# Recognizing the mixed surface of an eCIS core domain

A surface that mixes exposed hydrophobic side chains with charges and free backbone groups poses a chemical problem: a binder must cover the oily parts without stranding the polar ones away from water. Here a 63-residue minibinder faced such a site on an eCIS core domain-containing protein from Pseudomonadota. All structures and binding outcomes were computed, not measured.

Target sequence: MLQQGRPLSLAESQLYQPYFQFSTLQKVRIIEGHTPFWLSKSMCAVVLGHRIYFREHAYQFGTPQGVELLAHELTHVEQYLSGMTIFKYLWAARKGYRQNPYEVEAYAKGAAVRAQIGLA

Starting binder: QEFTPAERRAYEAILEFIRENNGDGRFFDFSFPRQFLDEEQMKSFADKAIERLREEGLMEELQ

Backbone model:
């Protein structure tokens, strides 16, 4: 199945519009309650291409945690749409996860969006 | 070099992702490797994985 999941809701799209390219928000698909079989129970989400998979109850729009989580995953979708590849990620990961610029960017974006929206 | 069991699971996840995208290795998100490998293991795995993908003809984006 090349096209699974729902698009962003209107509320989600409006919230994230200032932070991501329109094409990212238009192309992303969200799957809740179904994750790849190999995903550890300790992980609540994974992004595969333009699809974001959330475990059951992992994502709740309207909470600070949910806003941050989706922003993090949308950053990975945008990286993918902008040309991130398995090779580029592995090359960056030679320094581990903490210094991988793709992960650093995603964490920073999540925190920034949460801070902007959290009535600050 | 040979993979440890944890590295093999991570590598199989990469192969599954490539397979789901018609062999196109451009479409990948690696947030999941953290479930198989700690920080130091990932550094070591990255080199092995790059070489194995190259040997199998799956690393076209090196160009």
């Amino acid at each position: 199945m090349l096209q699974q999941g729902r698009p962003l809701s209107l509320a989600e799209s409006q919230l994230y519009q200032p932070y991501f390219q329109f094409s990212t928000l238009q192309k992303v698909r969200i799957i809740e309650g179904h994750t790849p079989f190999w995903l550890s129970k300790s992980m609540c989400a994974v992004v595969l291409g333009h699809r974001i998979y959330f475990r059951e109850h992992a994502y709740q729009f309207g909470t600070p945690q949910g806003v941050e989580l989706l922003a993090h995953e949308l950053t990975h979708v945008e990286q993918y749409l902008s040309g991130m590849t398995i090779f580029k990620y592995l090359w960056a990961a030679r320094k581990g996860y903490r210094q991988n610029p793709y992960e650093v960017e995603a964490y920073a974006k999540g925190a920034a969006v949460r801070a902007q929206i959290g009535l600050a | 070099q040979e993979f440890t069991p944890a590295e093999r699971r991570a590598y199989e996840a990469i192969l599954e992702f490539i397979r789901e995208n018609n062999g196109d290795g451009r479409f990948f998100d690696f947030s999941f490797p953290r479930q198989f490998l700690d920080e130091e293991q990932m550094k070591s795995f990255a080199d092995k994985a790059i070489e194995r993908l190259r040997e199998e003809g799956l690393m076209e984006e090196l160009q």

Each trial made replacements in the baseline, the best binder up to that point.

## The central loop and its flanking helices

In the model, K43->R/A46->L/L62->Y appeared to leave the binder far worse at binding. Binder K43 had lain along target R94, K95 and G96, A46 against target R94, and L62 against target F87. Leucine may have crowded the space that alanine filled, but the variant could not be placed reliably.

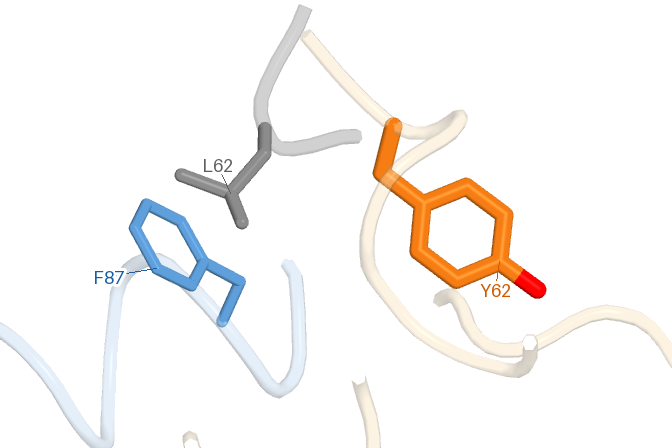
L62->Y overlaid on the baseline pose near target F87, with the old side chain gray, the new one orange and target residues blue. Here and below, any dashes link polar atoms that lie close in one sampled model; the discussion ignores those that don't recur across predictions.

With F28->S/R34->P, the design ended up a much weaker predicted binder. Binder F28 had covered target I86, while R34 had hydrogen-bonded to target Y97 and Y107. No dependable binding geometry emerged, so neither replacement could be blamed alone.

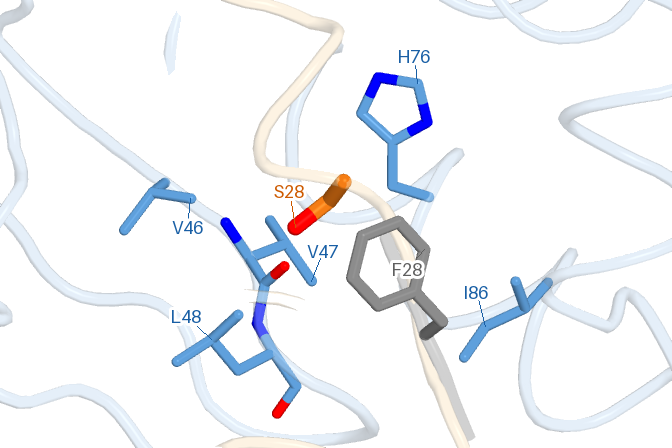
F28->S overlaid on the baseline pose, near target V47, L48, H76 and I86.

I18->K/Q35->M/E39->K was predicted to bind far more loosely than the baseline. Binder I18 had touched target I86, Q35 had hydrogen-bonded to the target backbone at W38 and S40, and E39 had done so at Y97 and R98. The new pose was uncertain, but each replacement plausibly mismatched its partners.

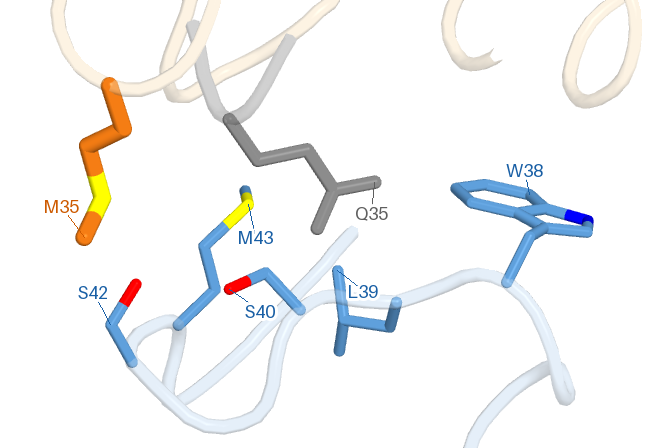
Q35->M beside target W38, L39, S40 and M43.

For F27->P/Q35->M/I50->K/L53->E, the computed outcome was much looser binding. Binder I50 had nestled against target F87, L90 and W91, with L53 grazing target I86 and L90. Charges probably suited this oily patch poorly, although the loop and Q35 changed too, and no trustworthy pose resulted.

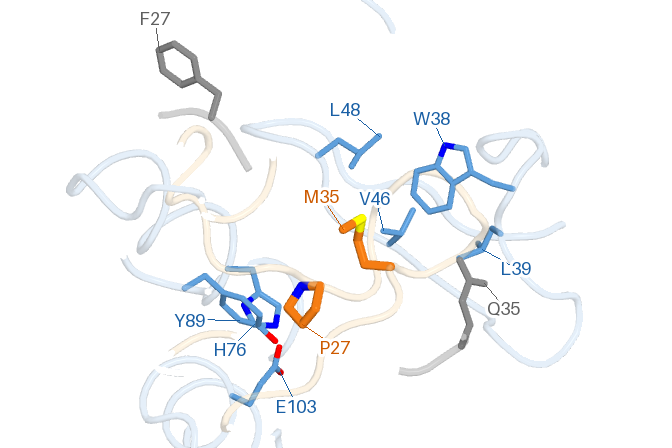
Q35->M and F27->P overlaid on the baseline pose, with target W38, L39, L48, H76 and Y89.

D29->N/R34->A/L62->F appeared to worsen modelled binding. The original residues had rested on target L48, Y97 and F87, respectively. Without a reliable pose the cause remained open, and the starting design stayed the baseline.

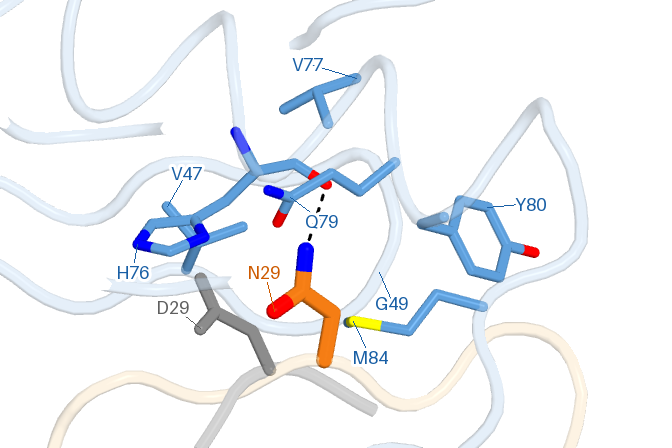
D29->N near target V47, G49, H76 and Y80.

Swapping in D29->G/F30->S/P33->L/R34->P gave a stronger predicted binder, which became the baseline. Binder S30 kept phenylalanine's contacts with target Y89 and added hydrogen bonds to target H76 and E103, suggesting that a small hydroxyl suited this polar spot. Binder L33 reached target Y89 as well as Y97. P34 gave up arginine's hydrogen bonds but still leaned on target Y97, so proline was tolerated in this company.

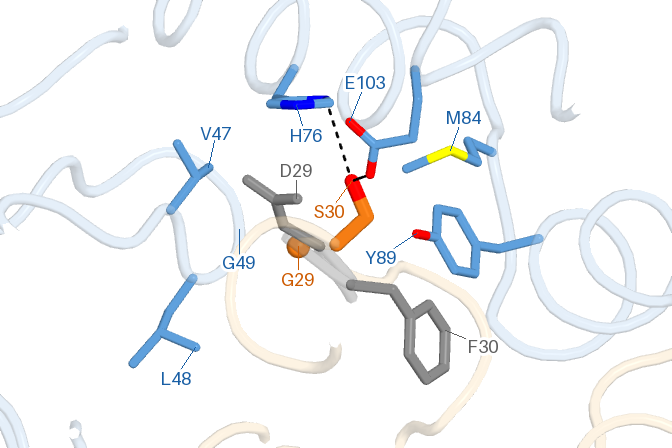
F30->S and D29->G among target V47, L48, H76, Y89 and E103.

G25->P/F28->S/F32->A registered as probably tighter in the model and was carried forward. Where binder F28 had covered target I86 and Y89, S28 met target L48 and Y80 and hydrogen-bonded to the G49 backbone. Binder A32 retained only target W38 of its former partners, and P25 made little contact. F28->S had earlier been part of a large loss, so its value probably depended on its neighbours.

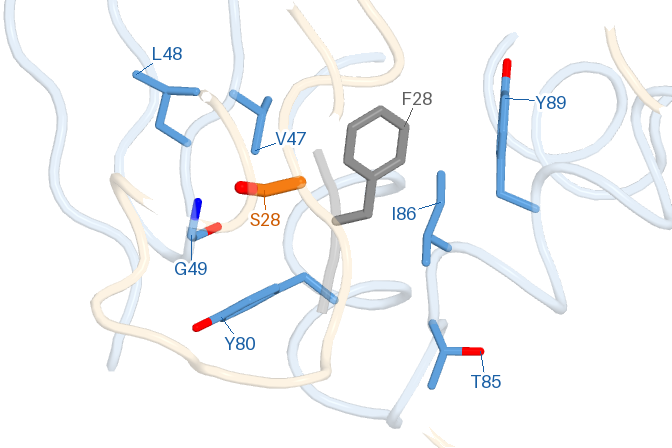
F28->S with target L48, G49, Y80, I86 and Y89.

## The target's glycine turn and polar recess

For F27->T/Q35->I/E39->K/D47->E, the prediction was far looser binding. Binder F27 had spread over target M84, T85, I86 and Y89, Q35 and E39 had bonded to target backbone, and D47 had formed a salt bridge with target R94. The variant could not be positioned with confidence. Lysine cannot accept hydrogen bonds as glutamate does, and target R98 may also have repelled it.

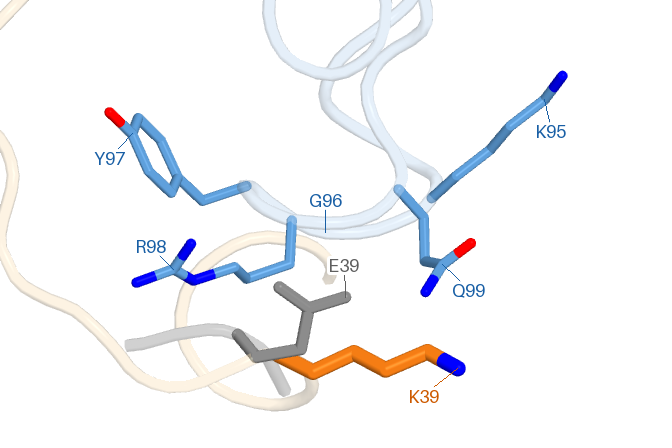
E39->K beside target K95, G96, Y97 and R98.

In the model, A32->V/E39->Y/L62->V left the binder much worse off. Binder Y39 touched only target K95, abandoning glutamate's hydrogen bonds to the target backbone at Y97 and R98. Binder V32 still met target W38, while V62 lost leucine's contact with target I86. The missing hydrogen bonds were a plausible cause, though not an isolated one.

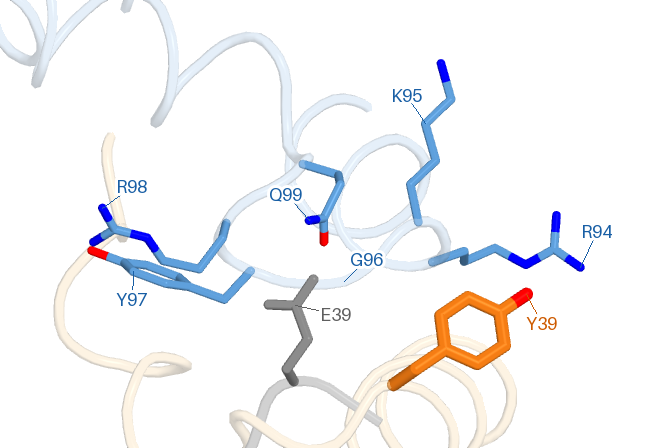
E39->Y against the target segment from R94 to Q99.

With F17->Y/D24->Y/S30->Y, the design ended up a weaker predicted binder. Binder Y30 reached well beyond serine's contact with target Y89, hydrogen-bonding to target H76 and Q79. However, Y24 lost aspartate's hydrogen bond to target Y80, Y17 shifted from target W38 to L48 and G49, and binder S31 let go of the target V47 backbone. The new contacts apparently did not repay these losses.

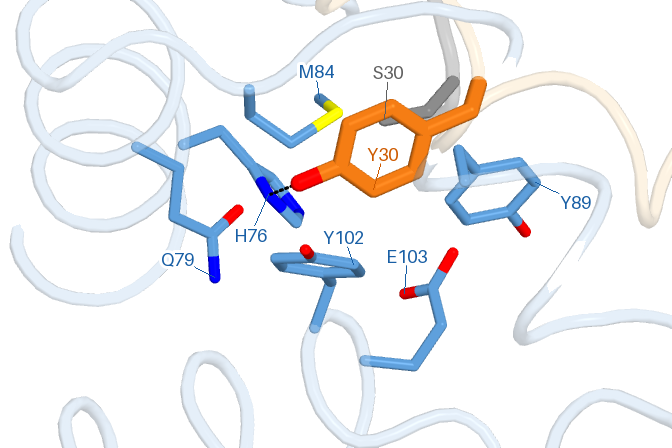
S30->Y among target H76, Q79, M84, Y89, Y102 and E103.

S31->D/L53->F was predicted to bind more tightly and became the baseline. Binder D31 kept serine's hydrogen bond to the target V47 backbone and added contact with target V46, despite the like charge of target E73 nearby. Binder F53 extended leucine's coverage of target I86 to L90. Fuller packing at either position could have explained the gain.

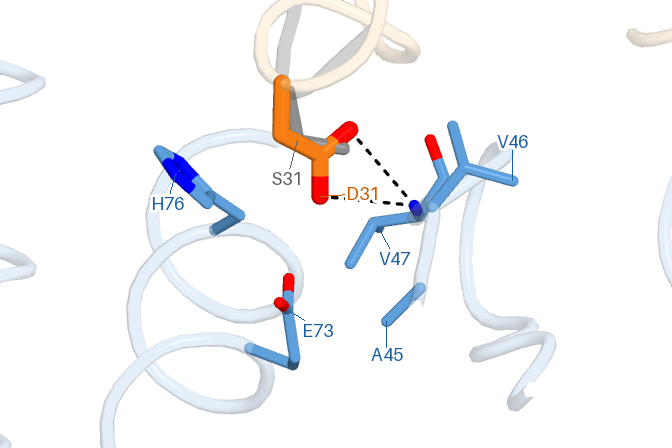
S31->D near target V46, V47, E73 and H76.

## The hydrophobic ridge and the rims of the site

For P25->M/F27->L/I50->L, the computed outcome was looser binding. Binder M25 gained a backbone hydrogen bond to target I86, and L50 traded target R94 for F87. The smaller L27 no longer covered target M84 and T85, and binder L33 and L37 lost their hydrogen bonds to target Y97, suggesting a wider shift in fit.

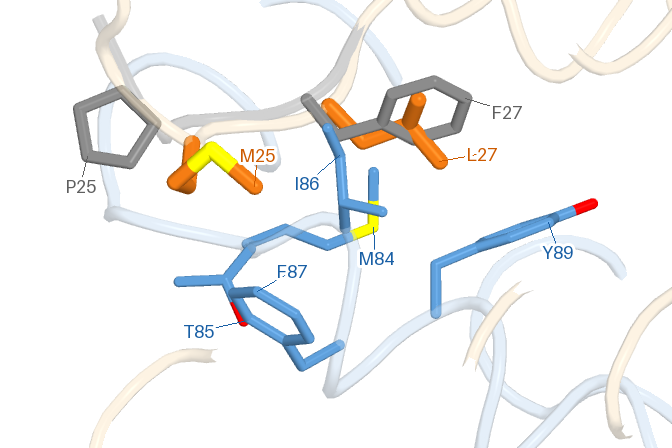
F27->L and P25->M along target M84, T85, I86, F87 and Y89.

D31->S/E39->D appeared to leave the modelled binder worse at holding the target. Binder S31 only skimmed target V46 and V47, which aspartate had engaged. D39 preserved glutamate's backbone hydrogen bonds but no longer pressed against target Y97, which also lost its bonds to binder L33 and L37. Either the reversion or the shorter acid could have been responsible.

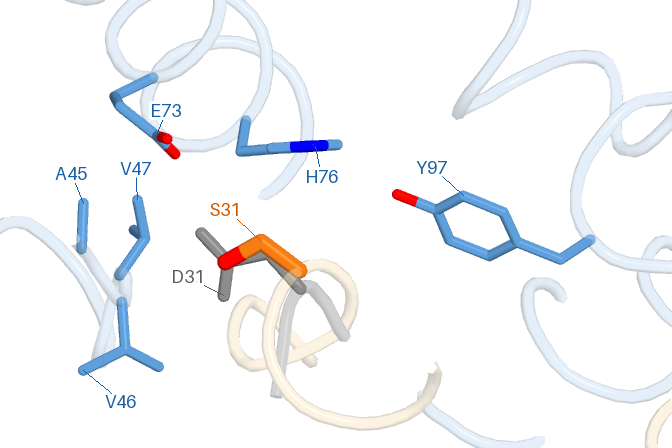
D31->S near target V46, V47, E73 and Y97.

Swapping in F17->I/F27->M/D38->S/I50->R produced a far weaker predicted binder. Contacts at binder positions 17, 27 and 38 changed little. R50 stayed against target L90 and W91 but lost isoleucine's contact with target R94, and the salt bridge from binder D47 disappeared. A positive charge on this oily patch may have displaced the target's arginine.

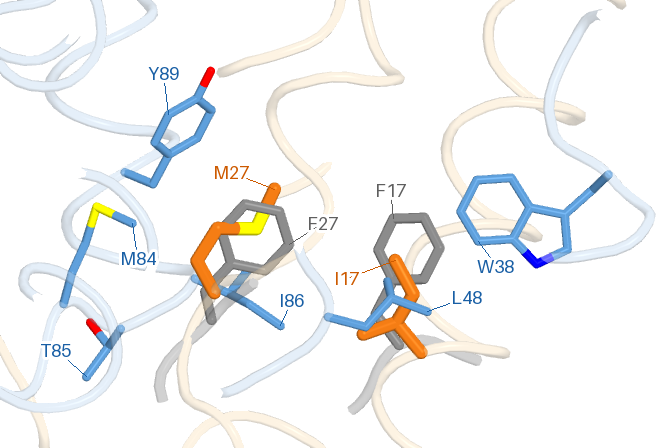
F27->M and F17->I with target W38, L48, M84, I86 and Y89.

A13->L/E16->Q/F17->L came out as probably tighter in the model and was carried forward. Binder L13 reached target W38, where alanine had made no lasting contact. L17 kept that tryptophan while releasing target L48, and Q16 merely brushed the ring. The paired leucines plausibly shielded the indole better from water.

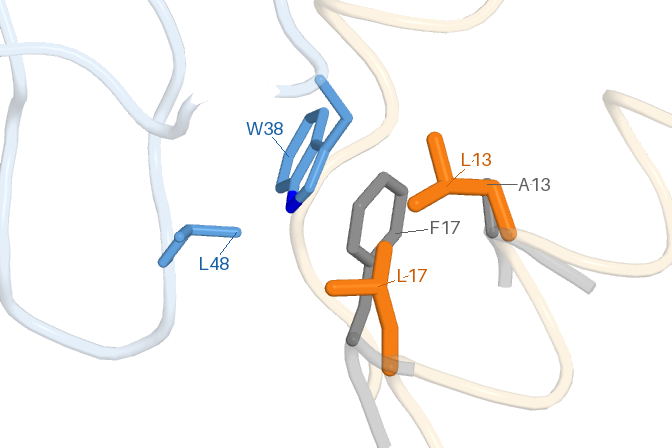
F17->L and A13->L beside target W38 and L48.

For M42->A/D47->L, the expected outcome was much looser binding, and the baseline stood. Binder M42 had spanned target A93, G96 and Y97, whereas alanine reached only Y97. L47 touched target R94 but could not replace aspartate's salt bridge. Lost packing and lost charge pairing may both have mattered.

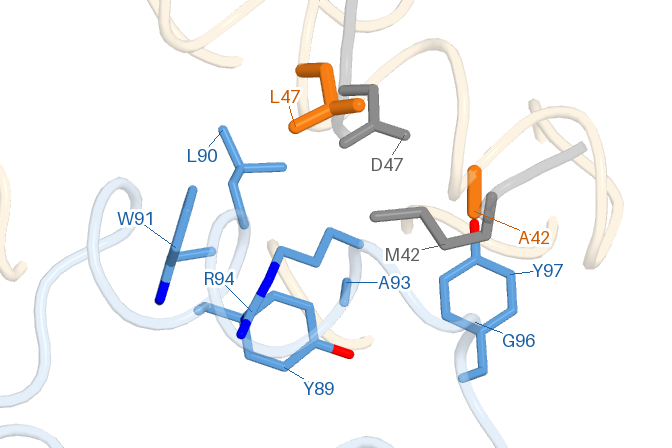
M42->A and D47->L facing target L90, A93, R94, G96 and Y97.

## The interface as a whole

The best design was the baseline formed by A13->L/E16->Q/F17->L, and it was predicted to bind far better than the start.

Final binder: QEFTPAERRAYELILQLIRENNGDPRFSGSDALPQFLDEEQMKSFADKAIERFREEGLMEELQ

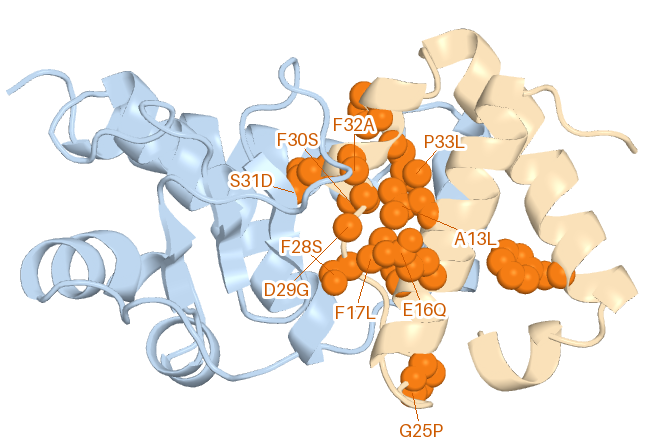
The final complex, with the target pale blue, the binder pale orange and side chains that differ from the start as orange spheres.

Because replacements always came in groups, the preferences at single positions remained inferences. The predictions favored hydrophobic cover in two places: binder L13 and L17 over target W38, and binder F27, I50 and F53 along the target ridge from I86 to W91. In the central segment they favored small residues, with binder S28, G29 and D31 bonding to the target backbone at G49 or V47, and S30 to target E103.

Around target Y97, the predictions favored nonpolar packing from binder L33, P34 and M42. The favored polar anchors were binder Q35 on the target backbone at W38 and S40, E39 on the target backbone at Y97 and R98, and D47 opposite target R94. They argued against a positive charge at binder position 50, a bulky ring at 30, removing the ring at 27, and giving up M42 and D47 together. Every variant that replaced binder Q35 or E39 was predicted to bind more weakly.